# Fitting an antibody around an aspartate on a JAB domain

An aspartate on a beta strand sits at the heart of this site, offering an antibody both its charged side chain and its backbone for hydrogen bonds. It belongs to a JAB domain-containing protein from Burkholderiales, and the sequence here may cover just one domain.

Target: MKSLEFGVGLWSALMGDLHHRGQGRRESGAFLLGRVTDTAKVVYDWLTYDELDPQSLKYPIVRLDSSAFAHLWEGCATRQLEVVADIHTHPHGPAQSRSDRAYPMIALTGHIALIAPNFARGPVMPKDISFNVYQGEGRWHSYYRSDAAALIKIL

Starting antibody variable domains: VH: EVQLVESGGGLVQPGGSLRLSCAASGFTLGDYFMNWVRQAPGKGLEWVANISFFGKAIYYVDSVRGRFTISRDNAKNSLYLQMNSLRAEDTAVYYCARDLVTPDLESPGTLDYWGQGTLVTVSS VL: DIQMTQSPSTLSASVGDRVTITCRASQSIDDNLAWYQQKPRKAPKLLIYKASTLQSGVPSRFSGSGSGTEFTLTISSLQPDDFATYYCQQVYSQRLTFGGGTKVEIK

The predicted pose of the binder on its target:
Amino acid sequence: MKSLEFGVGLWSALMGDLHHRGQGRRESGAFLLGRVTDTAKVVYDWLTYDELDPQSLKYPIVRLDSSAFAHLWEGCATRQLEVVADIHTHPHGPAQSRSDRAYPMIALTGHIALIAPNFARGPVMPKDISFNVYQGEGRWHSYYRSDAAALIKIL
Amino acid sequence: EVQLVESGGGLVQPGGSLRLSCAASGFTLGDYFMNWVRQAPGKGLEWVANISFFGKAIYYVDSVRGRFTISRDNAKNSLYLQMNSLRAEDTAVYYCARDLVTPDLESPGTLDYWGQGTLVTVSS
Amino acid sequence: DIQMTQSPSTLSASVGDRVTITCRASQSIDDNLAWYQQKPRKAPKLLIYKASTLQSGVPSRFSGSGSGTEFTLTISSLQPDDFATYYCQQVYSQRLTFGGGTKVEIK
């Protein structure tokens, strides 16, 4: 399984962006965009859920409609990007909720979903998140602490 | 026709500030990583900064970090470079440059279109 | 940062000559190298990317080769339009660097 890679400063920028958009009181999220190499999934950019759907932060559960996904896929195709992961925040711990497990943002085997604790209120390090790999049919392999940190390289 | 037009250059004293603009036409700026590259008189090329499609990833050459800020406004099809605390060694022609988008490149940074440049002179 | 070293810094040649310019990276960059041509008081022009792929509209007398740390730009038969300064550039890291340039002058 390939690790996620973030360039210098990019992890901190992502945590800060997610926290700012959630205002310390709402969950927020983003699709991580990049390219897949032989050794890694390299993150180049992201689109937040509220950028794709301005109403997405009004409710406790983020649901994006087919129009938002069409914009995401078109934006990726035009720019030669792939969605390499998604990430969202939780109020407290990083574990997937029942809803998170049942309704993946992208329901493809091997898809990576990250969860940041504490509304991404800093500092949040790779060891603090959950790294969740979709297996199909609502099944997931989840990694925490040092195991999650080993799958995220900050350059 | 694809065009990049830089503006905002001029003469400024050390410690001063300038804001460079780059207006794009003939293509959608938001579909590309964008870059600033500079060239001191009689010298080679030096990459200054880049910015990702949506503005989330930003990198600078060490000599300008903390003094220069790259930004973009995709709705206005424009790229910017705010230059503060200018020094004599910042004297250069500043080029706006577009990243090549092709499926066979693994990394951004290949620059397929360049503007004509705008001269910044930092002198007493 | 990855340092790019070009040689020679200046090269004198005649029309029709085979011209070879070399570029060395301080670490392996695989094939993540581009070549640019710049004429006086003009912006650079992309010639070659991914070490050996010609950009659209570039004459076939230009070719690039190499991978890892050593790269070569070759002009098989120099034309009057080819007197210019040539730069290599690595695009392996997110902090881009150029070579120092090679000026090709008329002999």

The structures and outcomes are computed rather than measured, with each effect judged by comparing predicted interfaces. Numbering runs sequentially along each chain, without a standard antibody scheme.

That aspartate is target D45. At the start, the antibody's CDR-H2 loop gathers around it, CDR-H1 meets target T78 and R79, and CDR-H3 reaches target R35, Y44 and Q80. Each mutant is made from the best design so far and compared with it.

## The strand carrying target Y44 and D45

The first mutant combines heavy-chain S52Y with light-chain Q94L. The serine hydrogen-bonds to target D45, while the glutamine grazes target G7 and V8. The pair ranks far worse, with no reliable placement on the target. Tyrosine may be too large for the serine's space, though this mutant cannot separate the swaps.

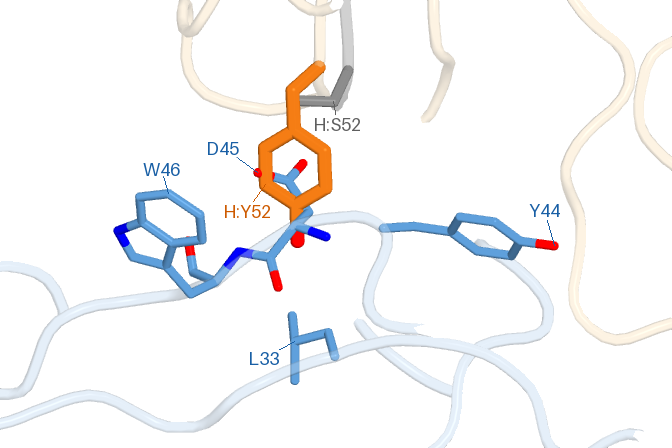
Heavy-chain S52Y is overlaid on the earlier pose, with the old side chain gray, the new one orange, and target L33, Y44, D45 and W46 blue. Dashes in these pictures mark polar contacts in a single prediction; a bond that most other predictions lack is treated as absent in the text.

Heavy-chain E106S changes a CDR-H3 residue whose backbone hydrogen-bonds to target Y44. The modelled interface improves, and the swap is carried forward. Serine keeps the same bond, so the contacts do not explain the gain.

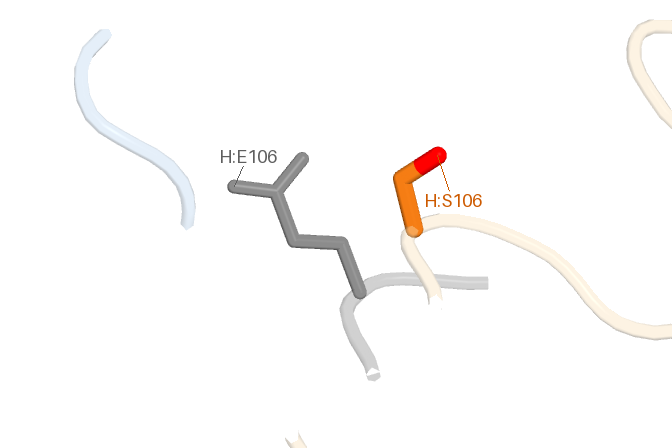
Heavy-chain E106S is shown with no target residue near enough to draw.

Next come heavy-chain F54N and Y59F. F54 rests against target L33, D45, L47 and R79 and bonds to D45 through its backbone, while heavy-chain Y59 hydrogen-bonds to the backbone of target V8. Together the swaps are predicted to weaken binding greatly, and the docking becomes uncertain. Small, polar asparagine is probably a poor substitute for a ring lying among leucines.

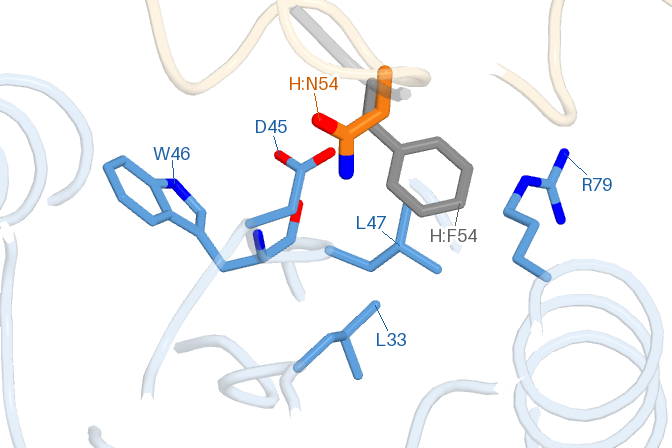
Heavy-chain F54N is overlaid on the earlier pose near target L33, D45, L47 and R79.

Heavy-chain F54L replaces that same ring, joined by G55E at a glycine that brushes target D45. This mutant ranks far worse and yields no dependable pose. Leucine may cover the patch less fully, or glutamate may crowd and repel the target's aspartate.

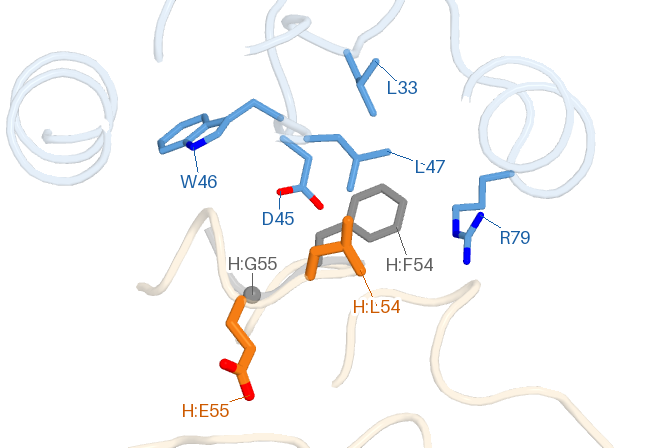
Heavy-chain F54L and G55E are superimposed on the earlier pose beside target L33, D45, L47 and R79.

Heavy-chain K56D and T102D each introduce an acid. The lysine lies against target D45 and W46, bonds to the W46 backbone and forms a salt bridge with E51, despite the positive R21 nearby. The threonine lightly touches target R35 and Q80. The modelled interface deteriorates sharply, leaving no trustworthy contacts to inspect. A plausible cause is the negative charge placed near target D45 and E51.

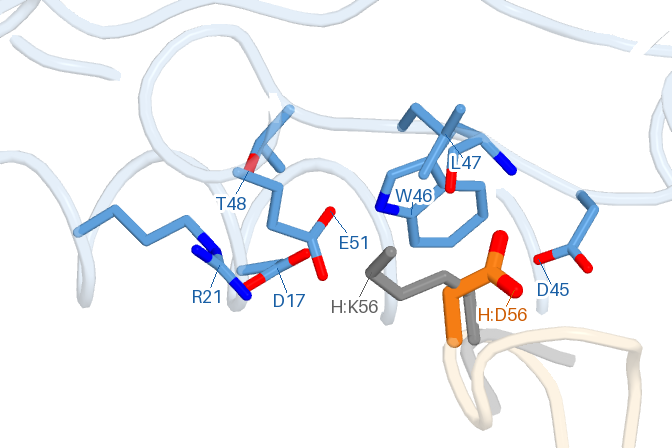
Heavy-chain K56D is overlaid on the earlier pose among target R21, D45, W46 and E51.

## The flank from target V8 to E51

Heavy-chain Y59S replaces the tyrosine bonded to target V8, and heavy-chain L105V shortens a residue that now only skims target R35. The ranking hardly moves, and neither swap is kept. The valine still skims R35, while the serine makes no lasting contact, suggesting that the bond to V8 is dispensable.

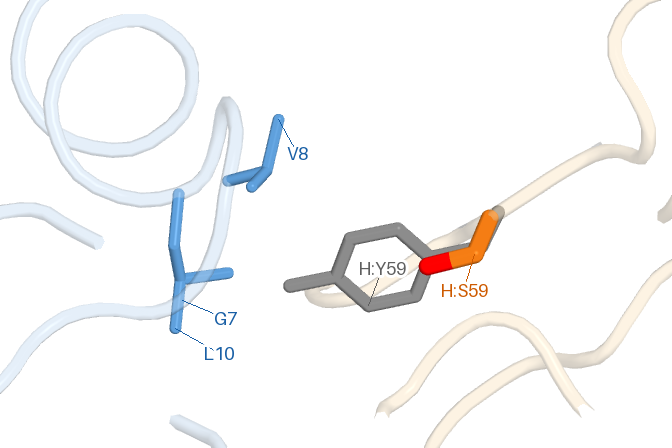
Heavy-chain Y59S appears beside target G7, V8 and L10.

Heavy-chain K56R keeps the positive charge that pairs with target E51 beside W46. It is predicted to impair binding. Arginine retains the lysine's contacts and adds a salt bridge to target D17, but heavy-chain Y59 loses its bond to target V8. Since that bond seems dispensable, the likelier cost is fitting a bulkier positive group near target R21.

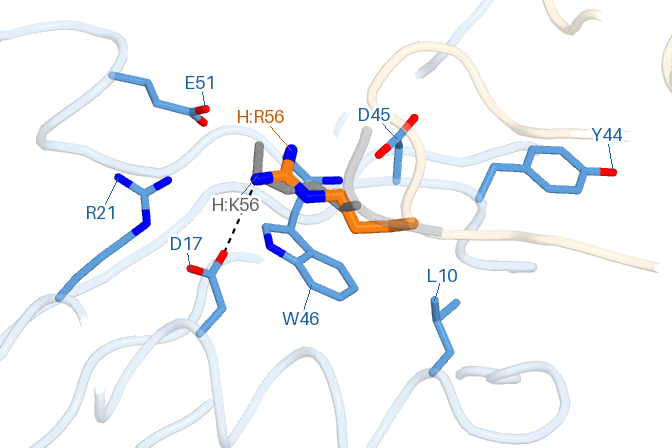
Heavy-chain K56R is shown with target D17, R21, D45, W46 and E51.

Heavy-chain A57P and L105K alter residues in light contact, the alanine with target L10, Y44 and D45 and the leucine with target R35. The mutant ranks far worse, and its position on the target is unresolved. Proline could distort CDR-H2, and lysine could repel target R35.

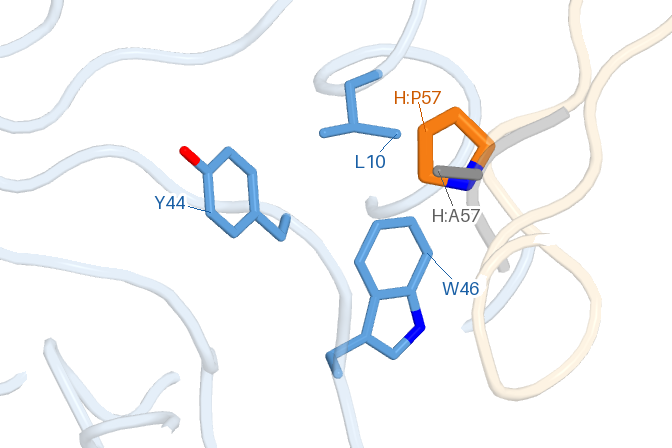
Heavy-chain A57P is laid onto the earlier pose near target L10, Y44 and W46.

## Around target R35 and the rim of the site

In CDR-H3, heavy-chain V101F is paired with D104N. The valine just reaches target R35, R79 and Q80, and the aspartate has no consistent partner. These swaps are predicted to strengthen binding, and both join the best design so far. The phenylalanine settles against target R35 and Y44, and its backbone hydrogen-bonds to R35. A flat ring suits the broad faces of arginine and tyrosine, which may explain the gain. The asparagine still has no steady partner, but could help indirectly.

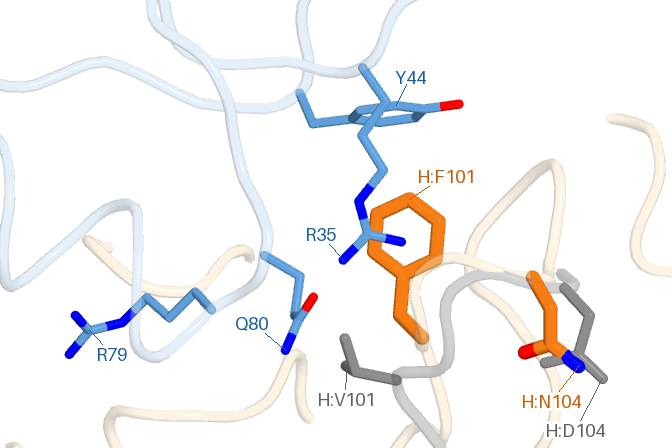
Heavy-chain V101F and D104N appear with target R35, Y44, R79 and Q80.

Heavy-chain Y59K revisits the tyrosine, which now leans on target V8 as well as bonding to its backbone. Predicted binding is essentially unchanged, so tyrosine stays. Lysine preserves the hydrogen bond without the packing, another sign of a tolerant position.

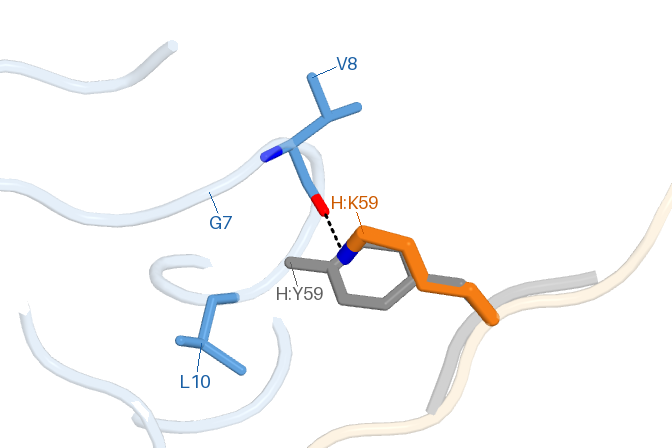
Heavy-chain Y59K is drawn next to target G7, V8 and L10.

Over in CDR-H1, heavy-chain D31N neutralizes an aspartate that forms a salt bridge with target R79. It ranks about the same and is not retained. Asparagine hydrogen-bonds to that arginine instead, so the charge appears to add little.

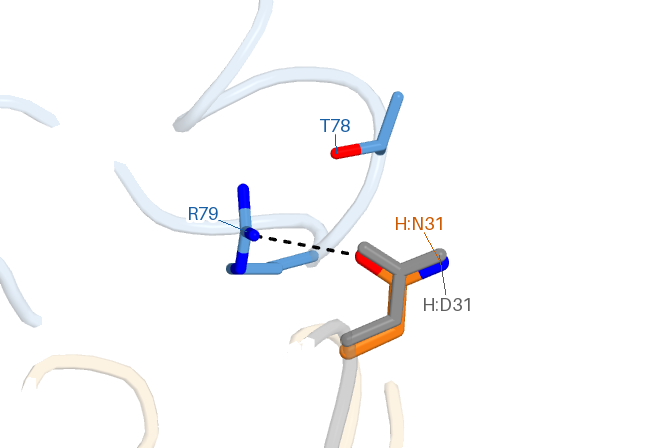
Heavy-chain D31N is shown beside target T78 and R79.

Heavy-chain F33Y adds a hydroxyl to a ring resting on target Y44, while heavy-chain L105P replaces the leucine grazing target R35. The modelled interface deteriorates badly. The new tyrosine scarcely reaches Y44, and the proline has no stable contact. Heavy-chain F101 also loses its bond to target R35, and heavy-chain S106 and P108 lose their bond and packing, respectively, with target Y44. Losses spread along CDR-H3 suggest that proline reshapes the loop, although the hydroxyl may contribute.

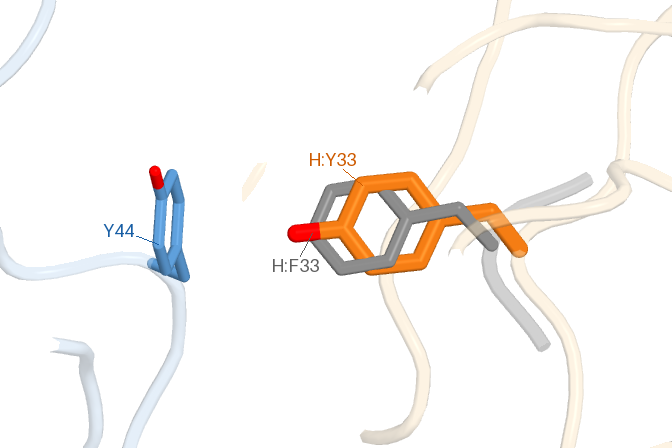
Heavy-chain F33Y appears with target Y44.

## Target R79 and the neighboring strands

Heavy-chain D31E lengthens the acid paired with target R79, and heavy-chain L100P changes a residue with no regular target contact. The mutant ranks better and becomes the best design so far. The glutamate only brushes target T78 and R79, the proline gains no partner, and heavy-chain F33 and P108 stop resting on target Y44. These contacts do not account for the improvement. Proline might favor a useful loop shape, but neither swap is tested alone.

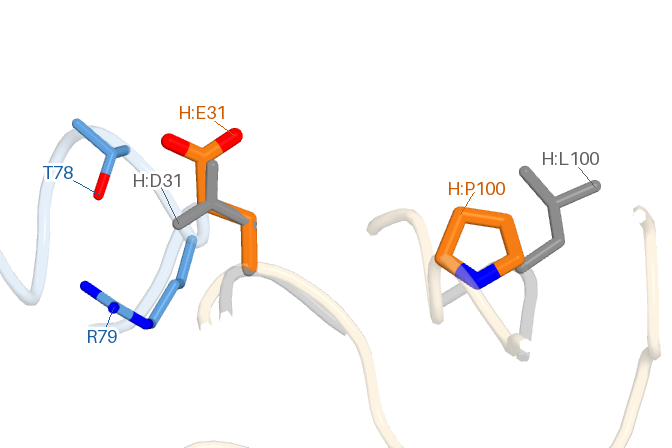
Heavy-chain D31E and L100P are drawn with target T78 and R79.

Heavy-chain G30L adds a side chain where the backbone hydrogen-bonds to target R79. The swap is predicted to weaken binding, even though leucine keeps the bond and adds packing against the arginine. Perhaps the loop prefers a backbone shape that comes more easily to glycine.

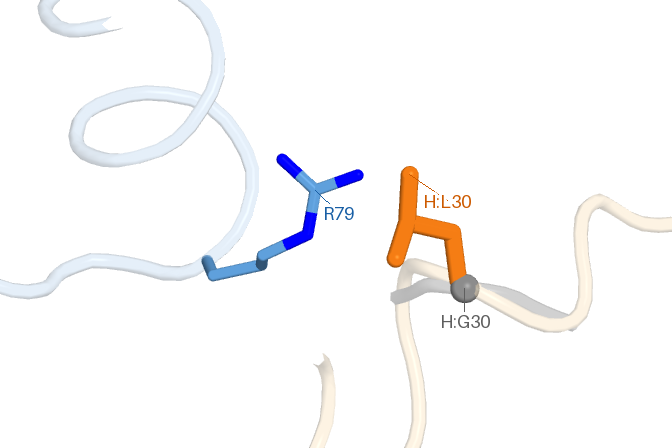
Heavy-chain G30L is shown next to target R79.

Heavy-chain S52Y is now made alone, again replacing the serine that nestles against target D45 and bonds to it. The result ranks far worse, with no convincing docked arrangement. This time the tyrosine is the only change, supporting the idea that there is little room beside D45.

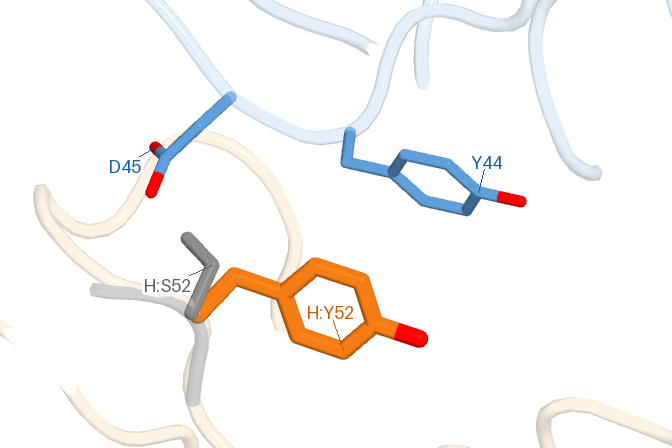
Heavy-chain S52Y is overlaid on the earlier pose beside target Y44 and D45.

Heavy-chain F101P and T102V change neighbors whose backbones both bond to target R35, with the ring also lying against target R35 and Y44. The pair is predicted to impair binding severely. Valine keeps its backbone bond, but proline loses the phenylalanine's contacts and sits against target R79 and Q80 instead. Elsewhere, heavy-chain A57 and P108 gain packing against target L10 and Y44, respectively, and heavy-chain Y59 loses its bond to target V8. Giving up the ring and its backbone bond is a likely cost, though the valine's share is unknown.

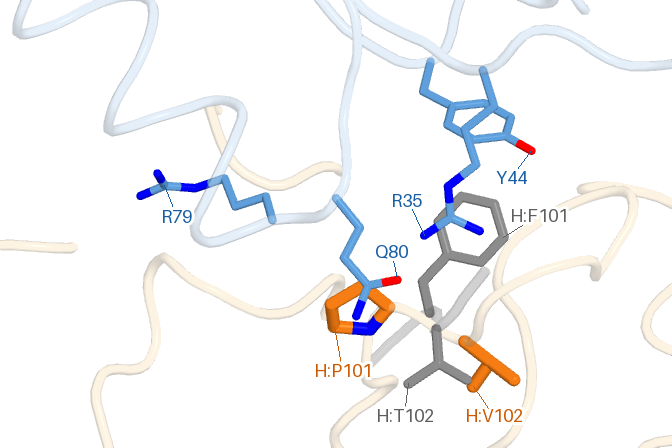
Heavy-chain F101P and T102V appear among target R35, Y44, R79 and Q80.

## The whole interface

The best design overall carries heavy-chain D31E, L100P, V101F, D104N and E106S, with the light chain unchanged. It ranks far better than the start, and its interface is predicted with confidence.

Final sequence: VH: EVQLVESGGGLVQPGGSLRLSCAASGFTLGEYFMNWVRQAPGKGLEWVANISFFGKAIYYVDSVRGRFTISRDNAKNSLYLQMNSLRAEDTAVYYCARDPFTPNLSSPGTLDYWGQGTLVTVSS VL: DIQMTQSPSTLSASVGDRVTITCRASQSIDDNLAWYQQKPRKAPKLLIYKASTLQSGVPSRFSGSGSGTEFTLTISSLQPDDFATYYCQQVYSQRLTFGGGTKVEIK

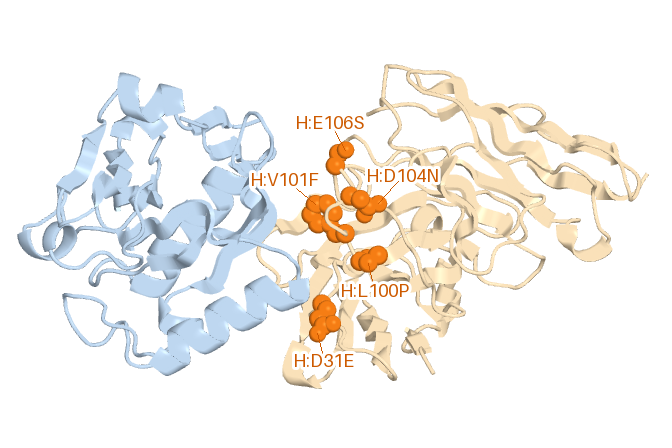
The final complex shows the target in pale blue and the antibody in pale orange, with side chains that differ from the start as orange spheres.

The predictions favor a close CDR-H2 fit around target D45. That means a small hydrogen-bonding side chain at heavy-chain 52 and aromatic rings at 53 and 54, which bond to D45 through their backbones and together cover target L33, L47, R79 and L81. At heavy-chain 56, lysine is preferred to arginine for reaching target W46 and E51.

Around this core, they favor glycine at heavy-chain 30 beside target R79, and a CDR-H3 with phenylalanine at 101, serine at 106 and backbone bonds to target R35 and Y44. Heavy-chain 31 and 59 appear more forgiving.

The modelled results argue against bulk at heavy-chain 30 and 52. With less certainty, because the swaps come in pairs, they also discourage removing the ring at heavy-chain 54, placing acids at 55 or 56, and putting proline at 57, 101 or 105, even though the best design carries one at 100.